# Nanobody design against a DUF3572 domain-containing protein

The target was a DUF3572 domain-containing protein from unclassified Rhodospirillaceae.

Target sequence: MPFLHLPTKTQRDEAETLALNIASFLFSEDERLATFLGTTGIDGSDLKRTLATTDVQIGILEYLLSREDFLLEFCELNNIDPEYPKTAATILSGERPNW

Starting nanobody, numbered sequentially rather than by an antibody scheme: QVQLQESGGGLVQAGGSLRLSCAASGSDISDDIAGWYRQAPGKQREFVAISNSDYGHEAGSVKGRFTISRDNAKNTVYLQMNSLEPEDTAVYYCNVLEDDSIYWGQGTQVTVSA

Modelled complex:
């Protein structure tokens, strides 16, 4: 019996919402934005076209997970379980059936 | 360099509506990421909504009540606020991300009375 757990539409919508909330947190302060862009190598001009894409949203979640200081601050501000951003990244990455 | 001016705030009773405007000058913001944030006294600034030319997203706490939108011909970003609650009382700020820089407006006060 496969263990595949495909995310529901609601789970994906909630994970996308979290990724965009994290983006908003990063864009609310110059130092956070600068560190994000410098660490990820993303050009700020690309974000205006790509923010809604799954790949960028996964990158945002993974960036926050790599920055424990921002992770804890974001989760405290938004009253979010610090384990949930990892779950959200997994949801957006999806598990594809092996072809 | 873009300059942002918020307007449309004020005093409103719970259940009421307001529409905030964020008018940009000095640069065309049609392709910029823009956002709305709010700060209540003694609290940190909180995300409300974010948008680019093709996409709008509102925070979970205001989803279904608030809607971000744009009028690119007027170089303006809006926040429609419906079903307002006293907990929505705050100074509301807009920002834009232009290239690698964040530009902020001065804020507009929204006060929701019980």

All structures were computed, and the binding outcomes drawn from them are predictions rather than measurements.

## CDR3 near target F27 and L33

The first design made the change I102V in the binder's CDR3, where isoleucine lay against target F27, E29 and L33. The predicted effect was negative, so the starting nanobody remained the baseline. No reliable pose emerged, but valine is one carbon shorter and may have left this largely hydrophobic patch underfilled.

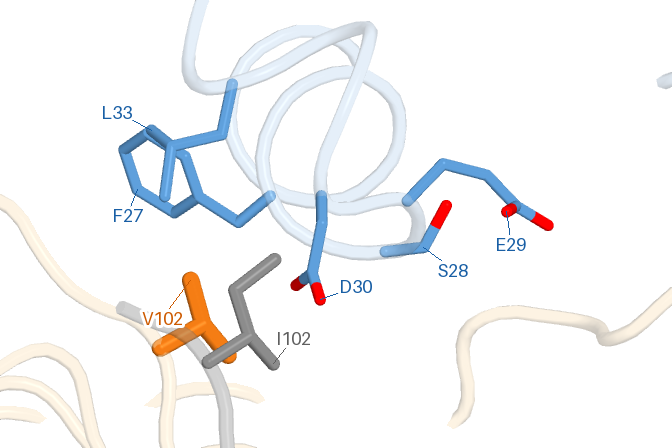
I102V beside target F27, E29 and L33, with the old side chain gray, the new one orange and target residues blue. Throughout, dashed lines are the polar contacts of just the one model drawn; the text follows the consensus of the predictions, so the two can differ.

S101L replaced a neighbouring serine that only grazed target L33. The design tied with the baseline in silico and was not kept. Although binder Y55 gained contact with target L51, the leucine found no lasting partner, probably leaving its hydrophobic surface unused.

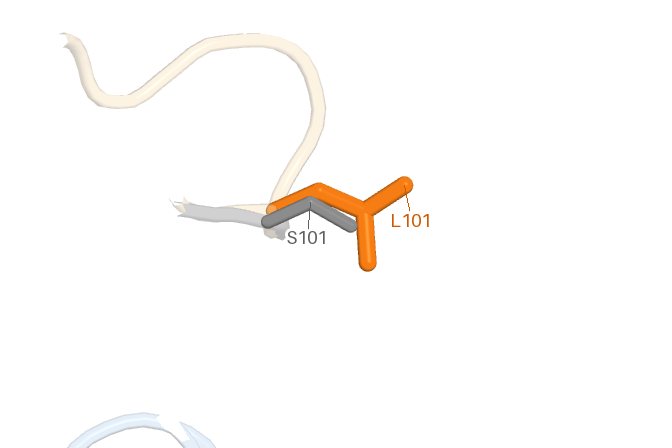
S101L, with no target residue near enough to draw.

I102W put tryptophan in place of the isoleucine touching target F27, E29 and L33. It underperformed the baseline in silico and could not be placed with confidence. With both a smaller and a larger residue disfavoured, this site seemed to need a close steric fit.

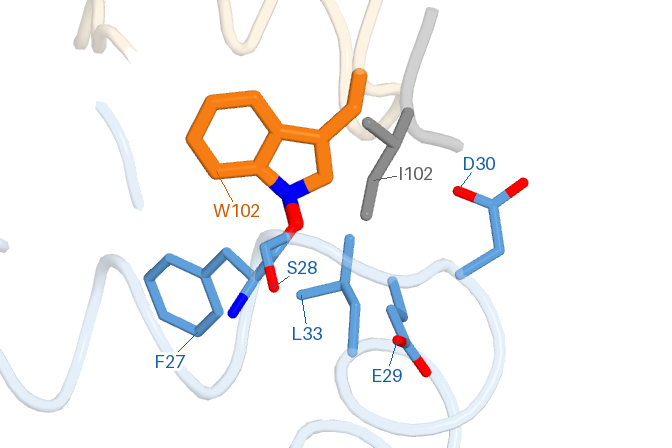
I102W with target F27, E29 and L33.

L97P changed the CDR3 leucine resting on target F27 and L33. This was expected to reduce affinity. The pose was too uncertain to read, but proline could have both removed leucine's packing and distorted the loop backbone.

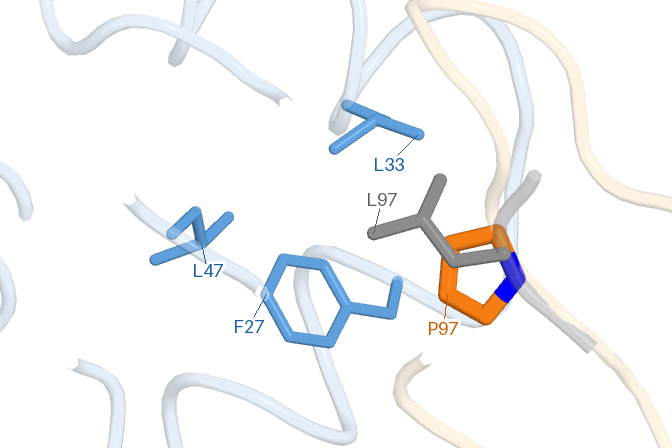
L97P with target F27, L33 and L47.

## Hydrophobic and charged contacts across the CDRs

Y55I changed a CDR2 tyrosine that lay on target L20 and A52. The modelled interaction got much stronger, and this design became the baseline. Isoleucine kept both contacts and added target L51, while binder Y37 lost its packing on target S24 and binder F47 lost target N21. A compact aliphatic group probably fitted this nonpolar patch better than a long phenol. Merely reaching L51 seemed insufficient, since tyrosine had done so in the S101L design.

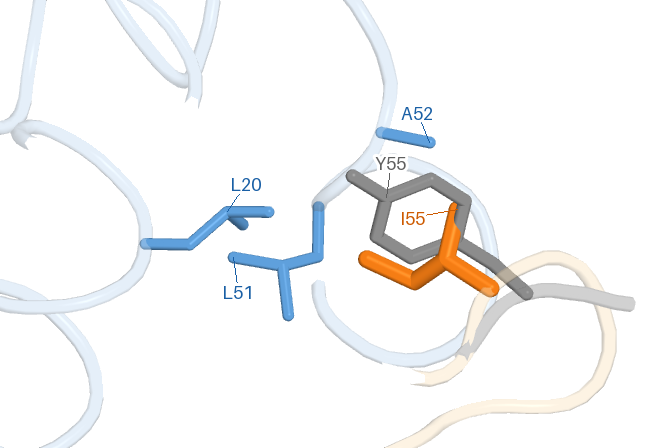
Y55I with target L20, L51 and A52.

D100R reversed the charge of a CDR3 aspartate that touched target L37, hydrogen-bonded to the backbone of target G44 and sat near the like-charged target D43. The predicted effect was neutral, and the aspartate stayed. Arginine retained only the L37 contact, while binder I102 gained target S28. Relief of repulsion may have been offset by the lost hydrogen bond.

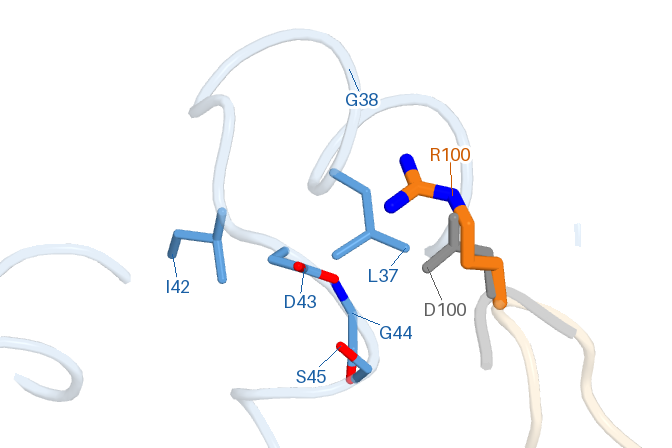
D100R with target L37, D43 and G44.

D32E+L97I altered a CDR1 aspartate that brushed target K48 and the CDR3 leucine, which in this baseline touched target L33. The pair was equivalent by the score and was set aside. Binder E32 formed a salt bridge with K48, and I97 contacted target F27 and L33. Elsewhere, binder I102 gained target S28 and binder I33 lost target L51, so gains and losses may have cancelled.

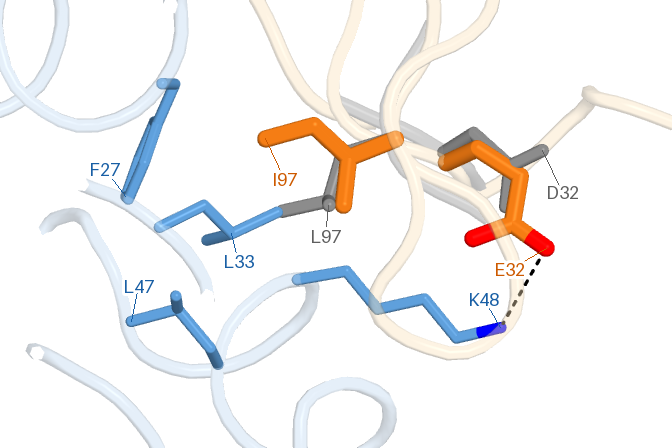
D32E+L97I with target F27, L33, L47 and K48.

I55L+I102Y replaced two isoleucines, the first on target L20, L51 and A52, the second on target F27, E29 and L33. The predicted effect was strongly negative, and no dependable pose was found. Earlier results at position 102 made the tyrosine a suspect, but the leucine's share could not be separated.

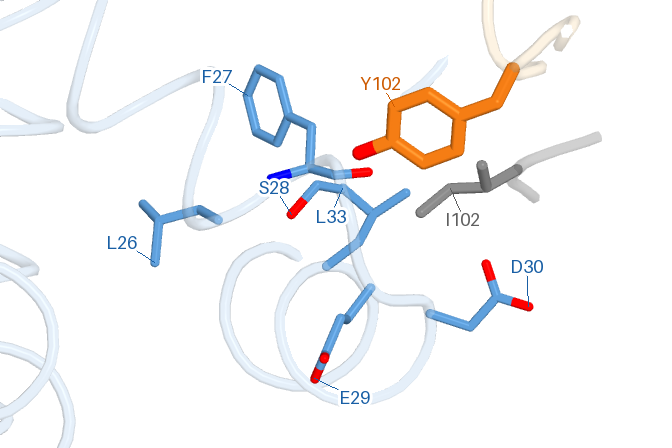
I102Y with target F27, E29 and L33.

## CDR2 and CDR1 along the target helices

N52A+D54E changed two CDR2 residues. N52 had leaned on target K48 and hydrogen-bonded to its backbone, while D54 had only skimmed target R49. The design outperformed the baseline in silico and replaced it. The new alanine made marginal contact with target K48 and L51, the glutamate had no steady partner, and binder D31 lost its contact with K48. These contacts did not explain the gain, and neither change could be credited alone.

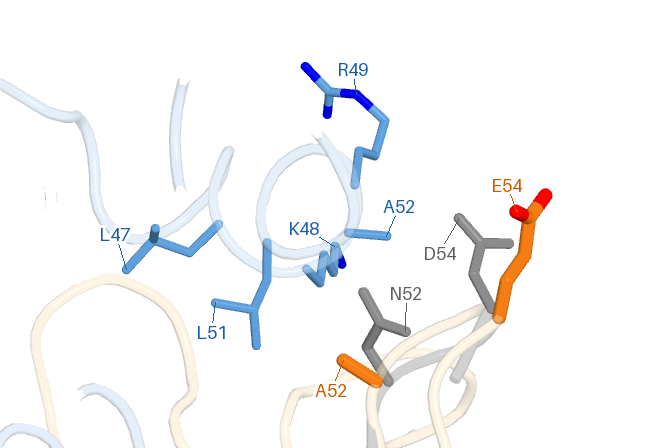
N52A+D54E with target K48, R49 and L51.

H57N replaced a CDR2 histidine that covered target T17 and L20 and hydrogen-bonded to target N21. It was inferior by the score. Asparagine preserved the hydrogen bond and the L20 contact but lost T17, while binder F47 regained N21. The ring probably supplied packing that a small amide could not.

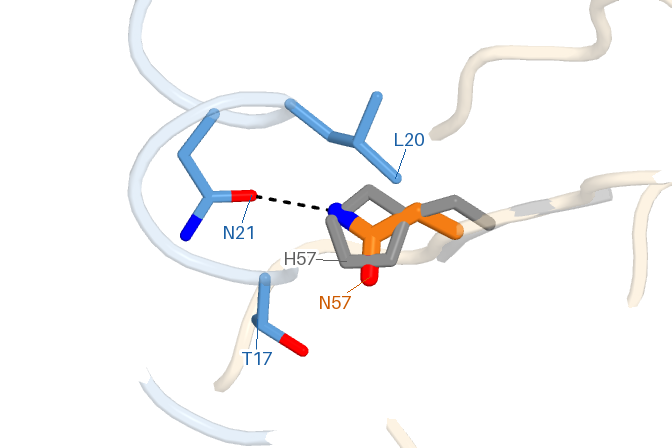
H57N with target T17, L20 and N21.

S53I changed a CDR2 serine that had scarcely reached target K48. It was expected to enhance affinity and joined the baseline. Isoleucine lay against target K48 and R49, and its backbone hydrogen-bonded to that of K48. Lysine and arginine have long aliphatic stems, which likely offered a surface for the nonpolar side chain.

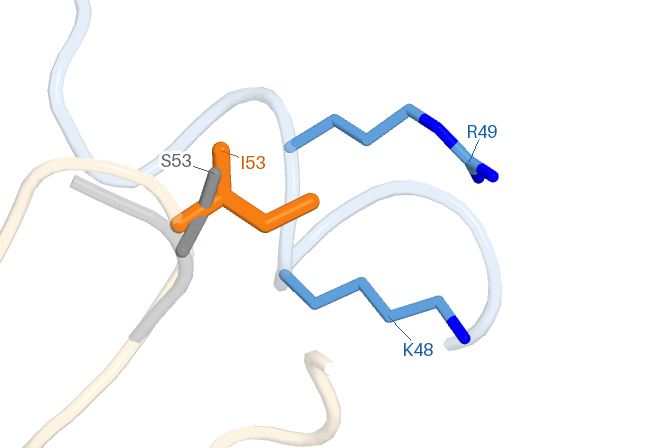
S53I with target K48 and R49.

D32E, now alone, lengthened an aspartate that by this point formed a salt bridge with target K48. Predicted affinity was essentially unchanged, and D32 stayed. Glutamate made the same bridge, suggesting that the flexible lysine could meet either acid.

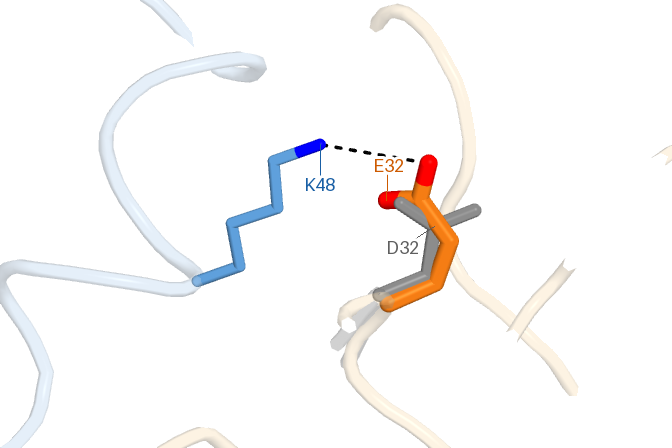
D32E with target K48.

H57N was tried on the baseline containing I53, where the histidine still touched target T17 and L20 and bonded to N21. The modelled interaction got weaker. T17 was again lost, and binder I53 lost target R49, although binder I33 gained target L51. The repeat supported a role for the ring's packing.

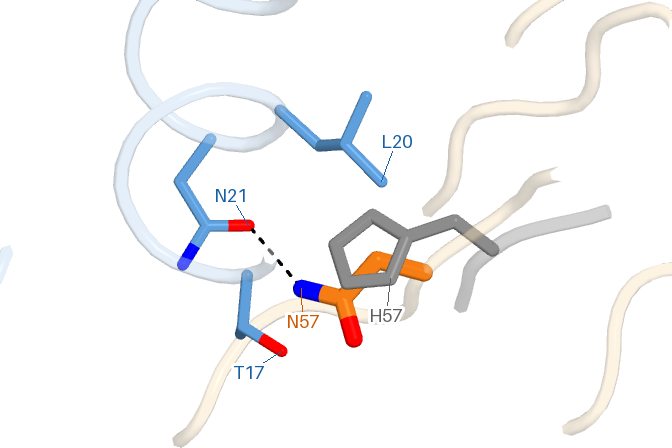
H57N beside target T17, L20 and N21.

## The surface spanning target F27, L20 and K48

L97I, on its own, moved the branch point of the CDR3 side chain touching target F27 and L33. The design was level with the baseline by the score and was not adopted. Both contacts persisted, so either aliphatic shape appeared adequate.

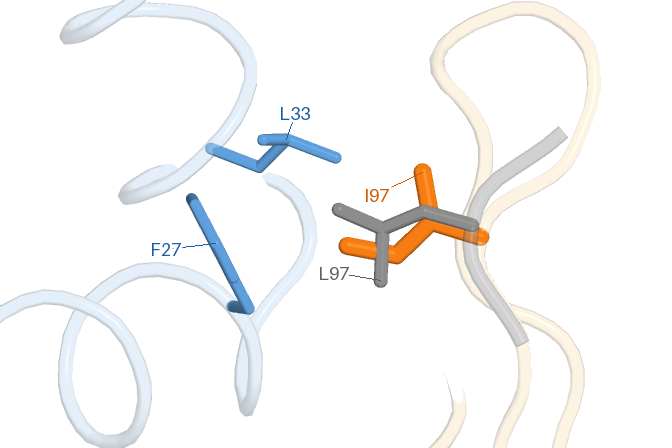
L97I with target F27 and L33.

I50W enlarged a CDR2 residue that rested on target F27. The design underperformed in silico. Tryptophan touched target L20, S24, F27 and L51 and hydrogen-bonded to S24, while binder Y37 and H57 gained packing on target F27 and N21, respectively. However, binder D32 lost its salt bridge, I53 lost target R49 and H57 lost target T17. The bulky ring may have made its contacts by displacing more useful ones.

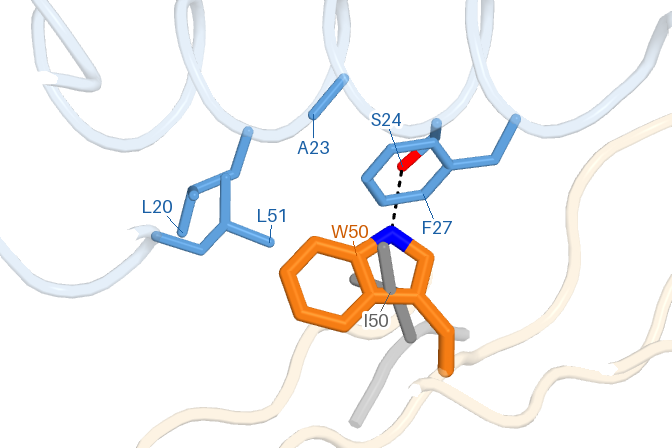
I50W with target L20, S24, F27 and L51.

E58Y changed a CDR2 glutamate with no consistent target contact. The predicted effect was neutral, and the baseline stood. Tyrosine found no partner either, so the position probably lay outside the interface.

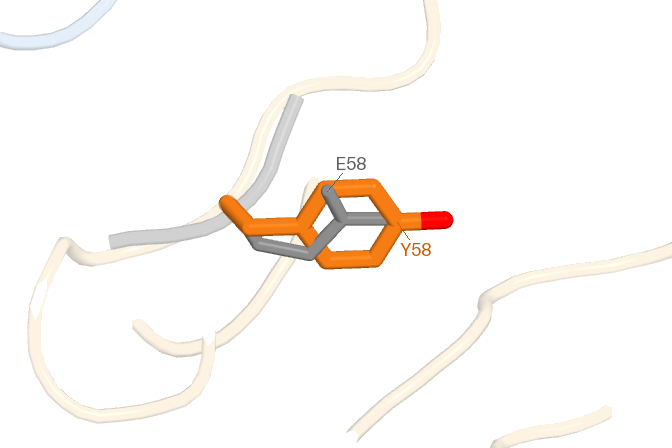
E58Y, with no target residue close enough to show.

I55T put threonine where isoleucine met target L20, L51 and A52. This was expected to reduce affinity sharply. Threonine only grazed target A52, though binder Y37 regained packing on target S24. Since both residues are beta-branched, isoleucine's advantage likely depended on its longer, fully nonpolar side chain.

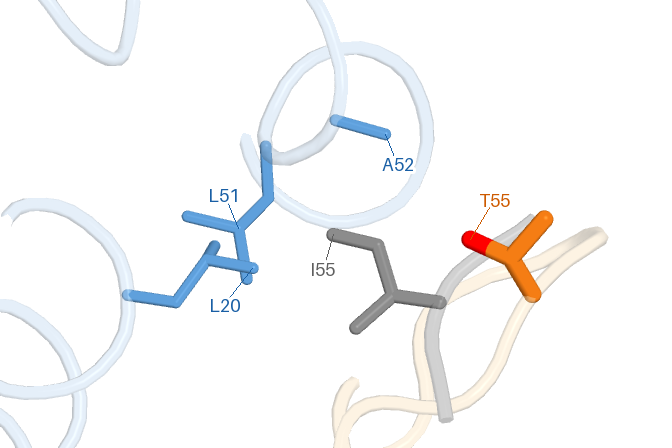
I55T with target L20, L51 and A52.

H57N+L97I changed the histidine at target T17, L20 and N21 together with the leucine at target F27 and L33. The design was far inferior by the score. Binder I97 kept its contacts, but N57 lacked T17 and binder I55 lost target L51. The drop exceeded that of H57N alone, suggesting that an otherwise neutral change can carry a cost in combination.

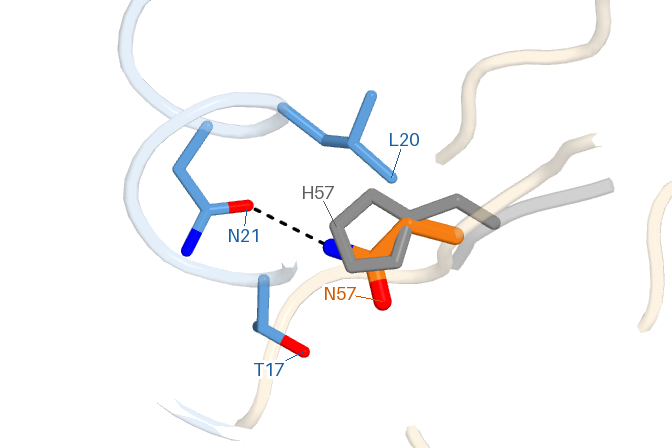
H57N near target T17, L20 and N21.

I53Y replaced the isoleucine that lay along target K48 and R49 and shared a backbone hydrogen bond with K48. The modelled interaction weakened. Tyrosine still touched K48 but lost R49 and the hydrogen bond, perhaps because its ring kept the two backbones apart.

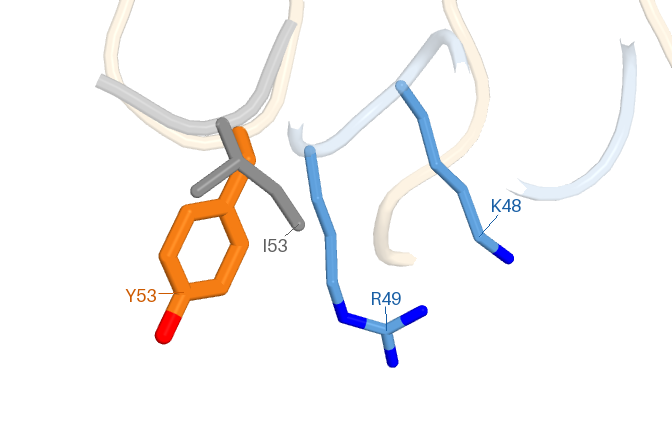
I53Y with target K48 and R49.

## The whole interface

The best design carried N52A+S53I+D54E+Y55I. It far outperformed the starting nanobody in silico, and its interface was modelled with confidence.

Final sequence: QVQLQESGGGLVQAGGSLRLSCAASGSDISDDIAGWYRQAPGKQREFVAISAIEIGHEAGSVKGRFTISRDNAKNTVYLQMNSLEPEDTAVYYCNVLEDDSIYWGQGTQVTVSA

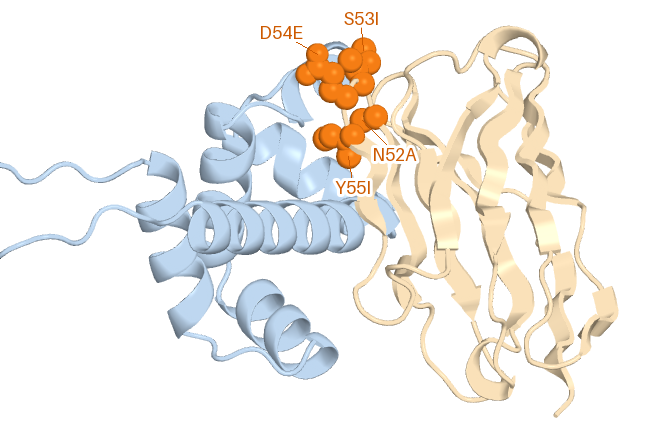
The final complex, with the target pale blue, the binder pale orange and side chains that differ from the start as orange spheres.

In CDR2, the predictions favoured medium-sized aliphatic side chains: above all isoleucine at binder position 55, against target L20, L51 and A52, but also at 53, along target K48 and R49, and at 50, on target F27. They preferred histidine at 57, where it combined packing on target T17 and L20 with a hydrogen bond to N21. Binder A52 and E54 were supported only as a pair.

Around target F27 and L33, they favoured isoleucine at binder position 102 and leucine or isoleucine at 97. Either acid at 32 served for target K48. Binder I33, F47 and W104 added packing, and Y37 and N95 hydrogen-bonded to the target backbone, though none of these was varied.

The predictions argued against large aromatics at binder positions 50, 53, 55 and 102, smaller residues at 55, 57 and 102, and proline at 97. Overall they favoured a close nonpolar fit that left neighbouring contacts intact over added bulk.